A lone tyrosine, the only aromatic residue of the site, lay on a strand beside a helical surface of aliphatic, polar and charged side chains. It belonged to the target, an HTH arsR-type domain-containing protein, and the starting design against it was a 72-residue minibinder.

Target sequence: MSRPLYQLKAEFFKTLGHPARIRVLELLSQREHAVAEMLPEVGIEATNLSQHLALLRRAGLVATRKEGSNVYYSLTSPQVAELLAVARAILTGVLSGQVELLEDLRTAASSVVATGQATDMPDSASGGH

Starting binder sequence: SESPAERAGEAFWAEMDRLSALILESEAELKRLVAERGGTPEDERRIERVRRRIARLRRRQQLLVSRWRAAQ

Here is the predicted structure of the unmutated complex.
């Protein structure tokens, strides 16, 4: 069975497409963690964290090792951390551009007689989250 | 050597992980069965069987968490 790479990429990004899973990967980019260490940092219920970790492990993004009484999670590749850094860089650029656009619109509104200035900007610019 | 609290914590997380892996596998199976559903009674029985298994596994997780919290 062979699936086109773009479908595999889509499934990969769907795996990343949850705030709790992103937070887990961010923590693991710093160092390996026991589940008990991650729980307060992610701030979700224990069953939900366990499910997200199982999904990340099945996707090959995290691996486990046992040390005494603890199971530690780690990233399977430094490329996962690199991917998160690239995503951060892209979002930084997008958000910076939104700030510049809003400043341009505010400046243009000040230069033009905008007697109906109560017209609010649409919130569509928040899509970067 | 491990303390009793550390051993209990390991047992809790190990069982949680085991149940989560089984749930994930069963959910993948359910997704395939629903996508390939032909509308026959046999298809519906297979789907219902997998749904019941998922429900049992989730109940076991909930009970495990409840016992864990009571022991804290």
């Amino acid at each position: 069975m062979s699936r086109p790479l773009y479908q595999l990429k889509a499934e990969f990004f769907k795996t990343l497409g949850h705030p709790a899973r992103i937070r887990v990967l961010e923590l693991l980019s710093q160092r390996e963690h026991a589940v008990a260490e991650m729980l307060p940092e992610v701030g979700i219920e224990a069953t939900n964290l366990s499910q997200h970790l199982a999904l990340l492990r099945r996707a090959g993004l995290v691996a486990t090792r046992k040390e005494g009484s603890n199971v530690y999670y780690s990233l399977t590749s430094p490329q996962v951390a690199e991917l998160l850094a690239v995503a951060r860089a892209i979002l930084t650029g997008v958000l910076s551009g939104q700030v510049e656009l809003l400043e341009d619109l505010r400046t243009a509104a000040s230069s033009v007689v905008a007697t109906g200035q109560a017209t609010d900007m649409p919130d569509s610019a928040s899509g970067g989250h | 050597s491990e303390s009793p609290a550390e051993r209990a914590g390991e047992a809790f997380w190990a069982e949680m992980d085991r149940l989560s892996a089984l749930i994930l596998e069963s959910e993948a199976e359910l997704k395939r069965l629903v996508a390939e559903r032909g509308g026959t009674p046999e298809d519906e029985r297979r789907i219902e069987r997998v749904r019941r298994r998922i429900a049992r596994l989730r109940r076991r997780q909930q009970l495990l968490v409840s016992r864990w919290r009571a022991a804290q």

All structures and effects on binding described here, however reasonable, were computed and not measured.

Helix 1 of the binder supplied most of the starting interface. Its Trp13 lay against target Val35, Leu39 and Ala46, its Met16 and Ser20 met the surface around target Ser50, its Asp17 engaged target Arg57 and Tyr73, and its Leu24 rested on target Ala54, Leu55 and Arg58. Helix 2 added polar contacts with target Glu45 and Gln51. Each round altered the best design so far, called the parent, and was judged against it.

Round 1 made W68Y in helix 2, and by the model the variant was about as likely to bind as the parent. Neither tryptophan nor tyrosine kept any lasting contact with the target, which probably explained the tolerance. A hydrogen bond from binder Gln61 to target Gln51 disappeared at no evident cost. The starting design remained the parent.

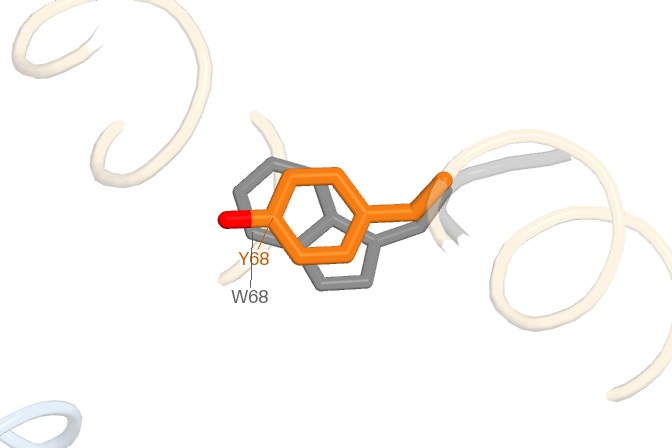
W68Y, with the old side chain gray and the new one orange; target residues, blue in other close-ups, are too distant to appear. Each close-up shows one of several predicted models, with close polar atoms joined by dashes; the description keeps to bonds found in a majority of the models.

Round 2 combined E2S+L24E, giving a design predicted to be less likely to bind. In the parent, the binder's loop residue Glu2 hydrogen-bonded to the backbone of target Ser69, while Leu24 covered a largely nonpolar patch. The variant could not be placed reliably on the target. A carboxylate may have been unwelcome against target Ala54 and Leu55, but the two mutations were not separated, and both were dropped.

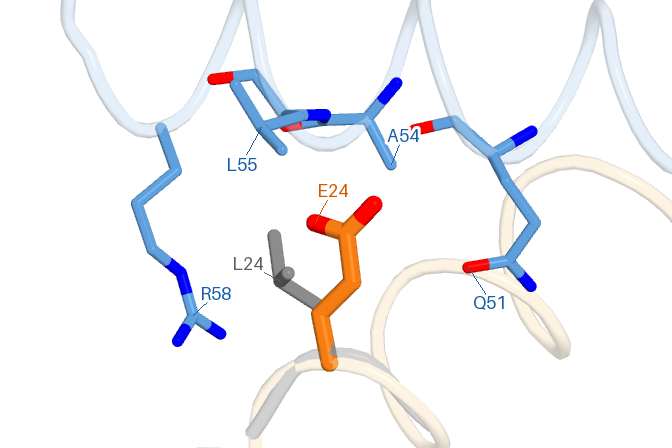
L24E overlaid on the parent's pose, near target Gln51, Ala54, Leu55 and Arg58.

In round 3, M16H lowered the modelled likelihood of binding. Binder Met16 had lain against target Thr47 and Ser50, with a hydrogen bond from its backbone to the serine. No dependable arrangement emerged with histidine, whose rigid, polar ring perhaps could not follow the surface as a flexible methionine did. Met16 stayed.

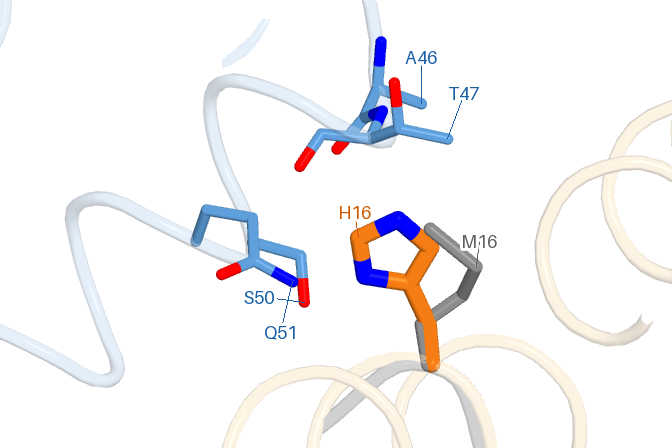
M16H superimposed on the parent's pose, with target Ala46, Thr47, Ser50 and Gln51.

Round 4 introduced L24V, and the model judged this design more likely to bind. Valine touched target Ala54, Leu55 and Arg58 just as leucine had, while neighbouring binder Glu25 gained a salt bridge to Arg58. The shorter side chain may have fitted the patch more snugly and left room for the charges to pair. This variant became the parent.

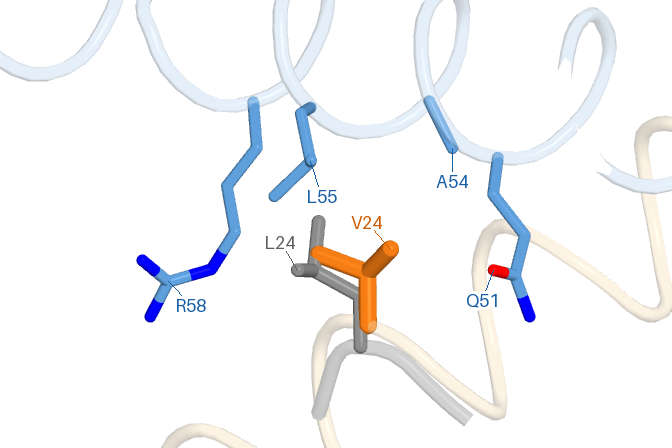
L24V beside target Gln51, Ala54, Leu55 and Arg58.

With E2H+W13I in round 5, binding became far less likely by the model. Binder Glu2 had hydrogen-bonded to target Ser69, and Trp13 had spread across target Val35, Leu39 and Ala46; the variant had no well-defined position. Loss of the broad indole ring was a plausible cause, although this round alone could not divide the blame. Neither mutation was kept.

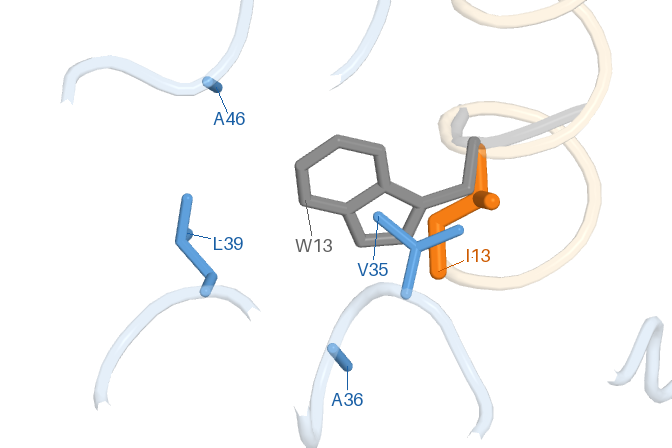
W13I laid onto the parent's pose, facing target Val35, Ala36, Leu39 and Ala46.

Round 6 tested E25M, which was computed to be less likely to bind. Binder Glu25 had both leaned on target Arg58 and paired with its charge, whereas methionine only grazed it. Farther away, binder Glu10 gained hydrogen bonds to target Ser69 and Asn70, and binder Glu2 lost contacts with Ser69. These shifts apparently did not repay the lost salt bridge, and Glu25 was retained.

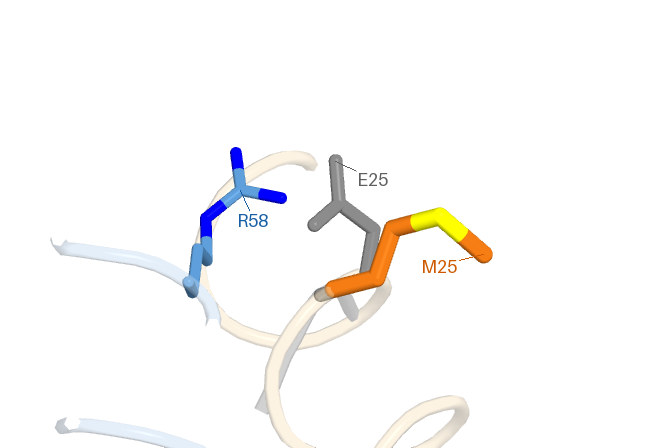
E25M next to target Arg58.

The mutation in round 7, E10R, left the design far less likely to bind in the prediction. Binder Glu10, early in helix 1, had rested against target Ser69 and Asn70. With arginine there was no trustworthy complex to inspect. Its greater length, its positive charge or both may have suited this edge of the site poorly, and the parent was unchanged.

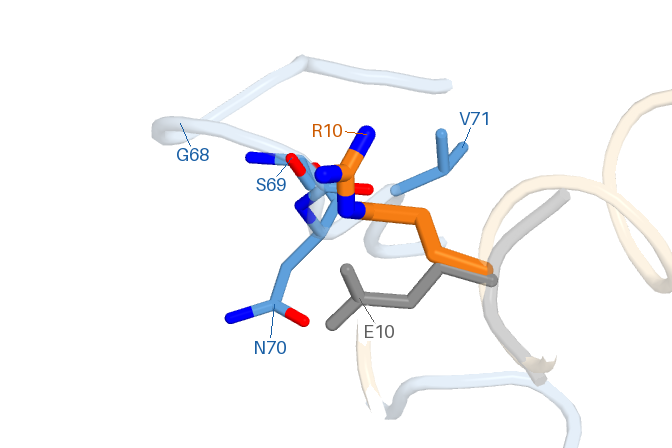
E10R overlaid on the parent's pose, alongside target Gly68, Ser69, Asn70 and Val71.

Round 8 made D17M, and the resulting design was far more likely to bind, by the model. Binder Asp17 had formed a salt bridge with target Arg57 and a hydrogen bond with Tyr73. Methionine gave up both and settled against target Ser50 and Leu53. Elsewhere, binder Phe12 reached target Ala46 and binder Glu10 hydrogen-bonded to target Ser69 and Asn70, while Glu2 loosened its hold on Ser69 and the Met16 backbone lost its bond to Ser50.

A charged group must shed water to enter an interface, and its new partners do not always repay that cost. Covering the target's leucine with a nonpolar side chain was probably the better exchange here. Met17 joined Val24 in the parent.

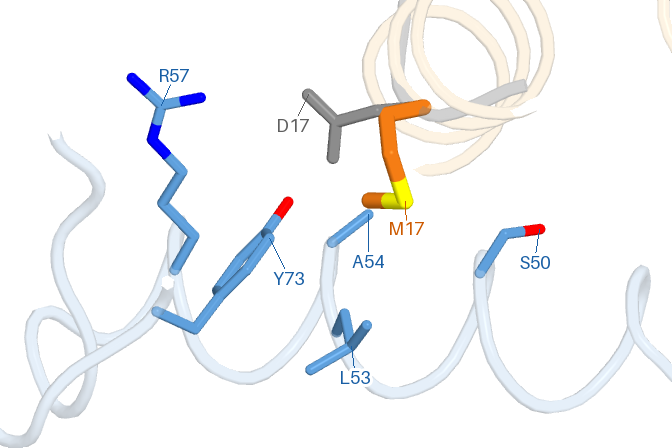
D17M among target Ser50, Leu53, Ala54, Arg57 and Tyr73.

Round 9 applied W13I alone, and the predicted likelihood of binding fell sharply. Binder Trp13 by then covered target Ala36 as well as Val35, Leu39 and Ala46, and the isoleucine variant found no convincing placement. Since isoleucine is also hydrophobic, the patch seemed to require the size and flat face of the ring. Trp13 was kept.

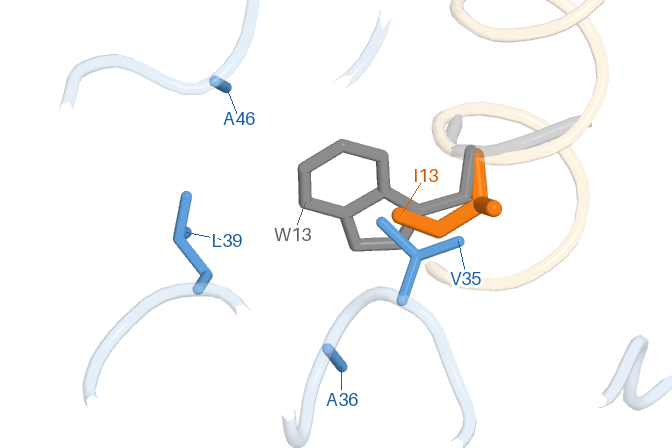
W13I superimposed on the parent's pose, with target Val35, Ala36, Leu39 and Ala46.

In round 10, V24M produced a design that the model rated far less likely to bind. Methionine reached the same target residues as valine, Ala54, Leu55 and Arg58, but the salt bridge from binder Glu25 to Arg58 was lost. The longer chain may have crowded this end of the interface, so an unchanged set of neighbours need not have meant an equally good fit. Valine stayed.

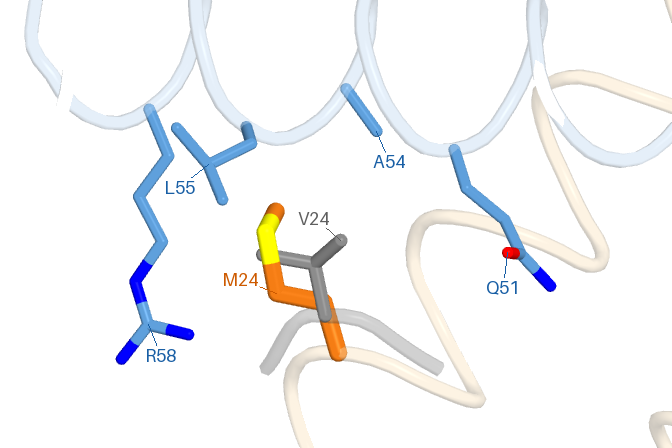
V24M against target Gln51, Ala54, Leu55 and Arg58.

Round 11 tried I23M, also in helix 1, and binding was predicted to be far less likely. Both side chains merely brushed target Gln51. Binder Glu10 lost its hydrogen bond to target Asn70, and Trp13 its contact with target Ala36, but these distant changes did not readily explain so large an effect. The mutation was discarded.

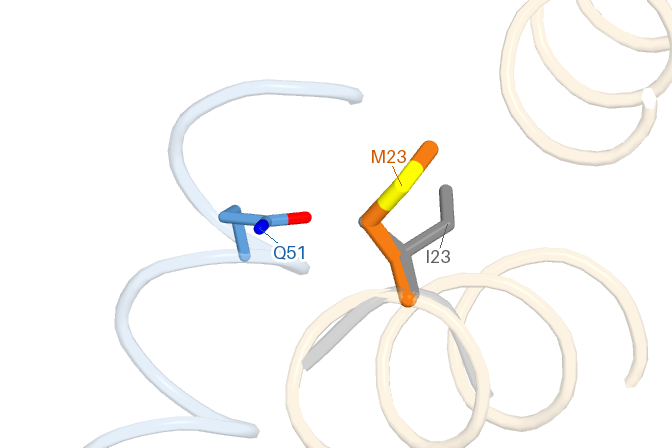
I23M near target Gln51.

S20L, in round 12, made the design far less likely to bind according to the model. Binder Ser20 sat in the middle of the interface, close against target Ser50 and hydrogen-bonded to it. The leucine variant could not be positioned with confidence. Leucine removed the hydroxyl and added bulk where the helices approached closely, and either change could have been responsible. Ser20 remained.

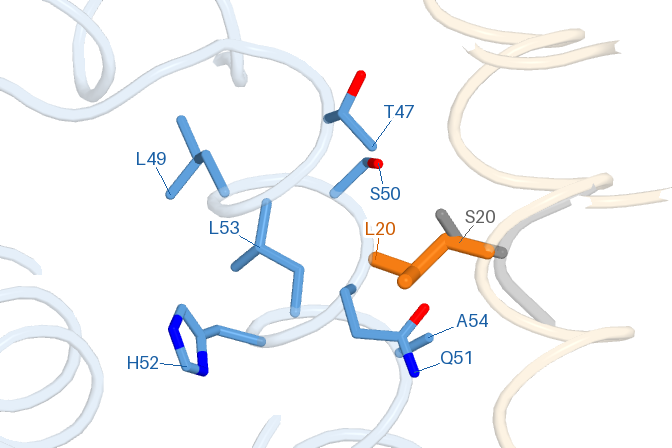
S20L laid onto the parent's pose, with target residues including Thr47, Ser50, Gln51 and Ala54.

Round 13 brought A21E+V65A, which raised the modelled likelihood of binding. Binder Ala21 had scarcely reached target Ala54; glutamate lay against it and formed a salt bridge with target Arg57. In helix 2, position 65 only skimmed target Thr47 before and after. Binder Ser20 gained a hydrogen bond to the backbone of target Gln51, and binder Gln61 came against Thr47, while Glu10 left target Asn70 and Glu25 lost its bridge to target Arg58. The new charge pair or a closer approach of helix 2 might have helped, but neither mutation could be credited alone. Both entered the parent.

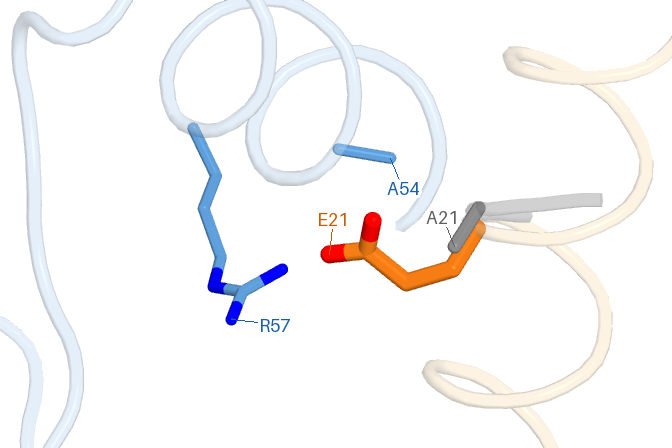
A21E beside target Ala54 and Arg57.

Round 14 made W13G, and the model found the variant far less likely to bind. Glycine left nothing to cover target Val35, Ala36, Leu39 and Ala46, and no reliable complex was obtained. It may also have weakened helix 1, although the earlier isoleucine result pointed to the missing ring as a shared cause. The tryptophan was again retained.

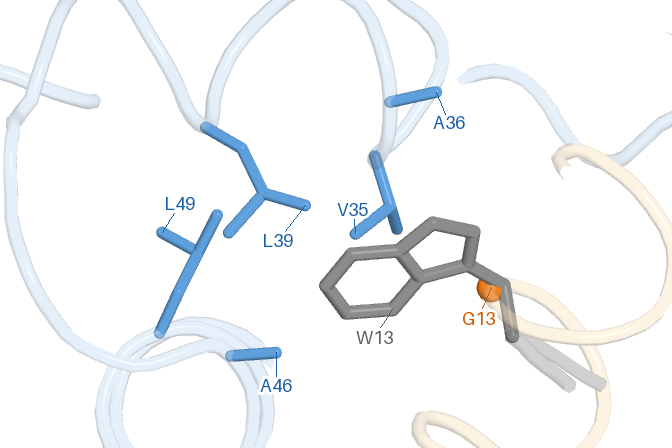
W13G overlaid on the parent's pose, facing target Val35, Ala36, Leu39, Ala46 and Leu49.

The reversion E21A in round 15 left the predicted likelihood of binding essentially unchanged. Alanine lost the bridge to target Arg57 and most of the contact with Ala54, while binder Glu25 regained its packing and salt bridge with target Arg58. One charge pair may have substituted for the other. The result also cautioned against attributing the gain in round 13 to Glu21, which nevertheless stayed in the parent.

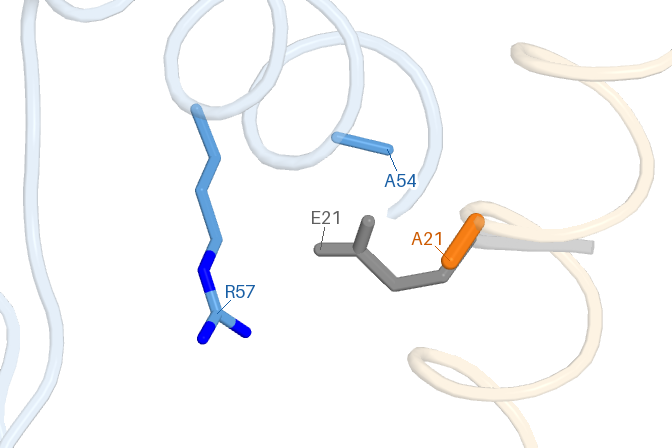
E21A with target Ala54 and Arg57.

In round 16, V24S gave a design far less likely to bind, by the model. Serine kept contact with target Ala54 but no longer reached Leu55 or Arg58, although binder Glu25 moved against the arginine. A small polar side chain presumably left too much of the patch uncovered, and it was not adopted.

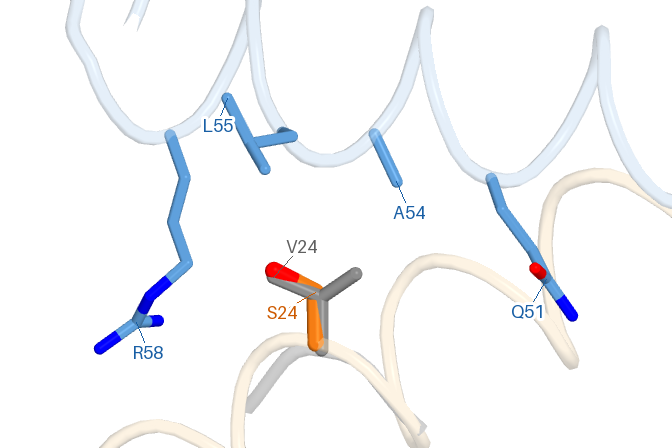
V24S near target Gln51, Ala54, Leu55 and Arg58.

Round 17 restored the original residue with V24L, and the computed chance of binding declined. Leucine still touched target Ala54, Leu55 and Arg58. Binder Glu21 gained a salt bridge to Arg58, while Trp13 lost contact with target Ala36. Valine had now been preferred to leucine in two backgrounds, suggesting that its compact shape mattered more than any particular charge pair. Val24 was kept.

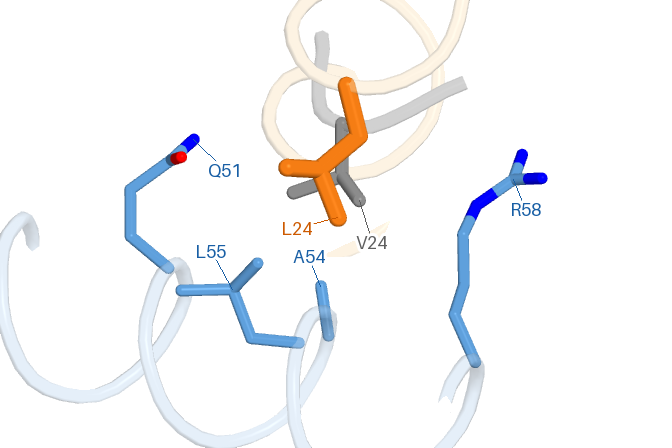
V24L facing target Gln51, Ala54, Leu55 and Arg58.

After E10S in round 18, the model considered binding about as likely as before. Like glutamate, serine lay against target Ser69 and hydrogen-bonded to it, and it added a bond to target Asn70. A negative charge therefore seemed unnecessary at binder position 10, even though arginine had been poorly tolerated. With no clear gain, the parent kept Glu10.

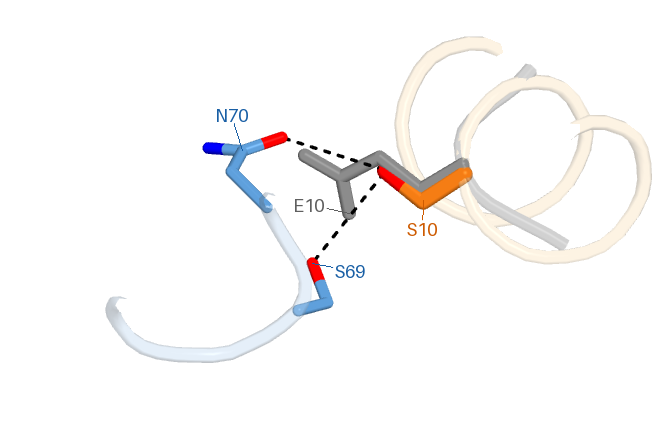
E10S alongside target Ser69 and Asn70.

Round 19 tested M17V, which was predicted to make binding less likely. In this parent, binder Met17 was seated against target Val35, Ser50 and Leu53, whereas valine made only glancing contact with Val35, Ser50 and Tyr73. The position appeared to need reach as well as nonpolar character, and methionine was retained.

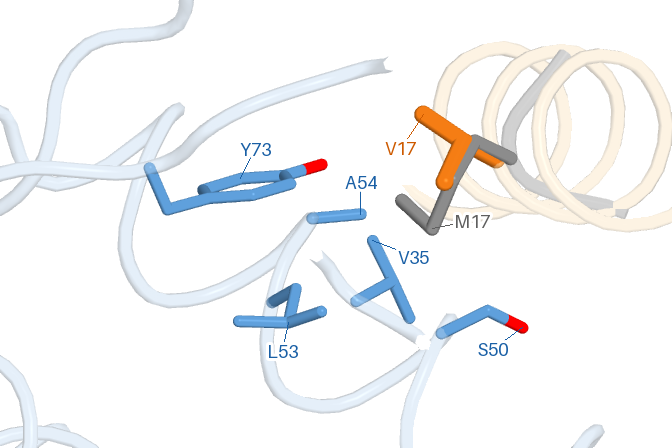
M17V among target Val35, Ser50, Leu53, Ala54 and Tyr73.

The best design overall was thus the parent established in round 13, carrying D17M+A21E+L24V+V65A. By the model it was far more likely to bind than the starting design, and its interface was predicted with confidence.

Final binder sequence: SESPAERAGEAFWAEMMRLSELIVESEAELKRLVAERGGTPEDERRIERVRRRIARLRRRQQLLASRWRAAQ

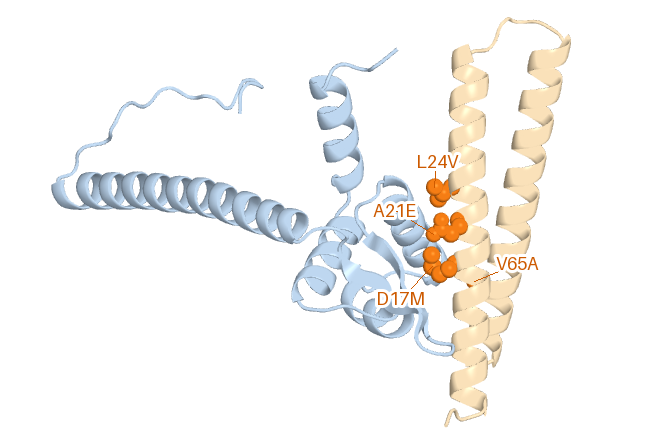
The whole final complex, with the target pale blue, the binder pale orange and the side chains that differ from the start as orange spheres.

Against this target, the predictions favored a binder helix whose nonpolar side chains were each sized to their own patch. Position 13 called for the broad ring of tryptophan over target Val35, Ala36, Leu39 and Ala46. Position 17 did best with a long, flexible methionine reaching target Leu53, and position 24 with a compact valine against target Ala54, Leu55 and Arg58. Around target Ser50, the model preferred to keep binder Met16 and the small, hydrogen-bonding Ser20. It also preferred Ile23, for reasons the contacts left unclear.

At the margins, the predictions accepted glutamate or serine at binder position 10 and favored an acidic residue at 21 or 25 within reach of target Arg57 or Arg58, though no single salt bridge appeared indispensable. They argued against shrinking Trp13, against arginine at 10, histidine at 16 or leucine at 20, against aspartate or valine at 17, against methionine at 23 or 25, and against a longer or more polar side chain in place of Val24.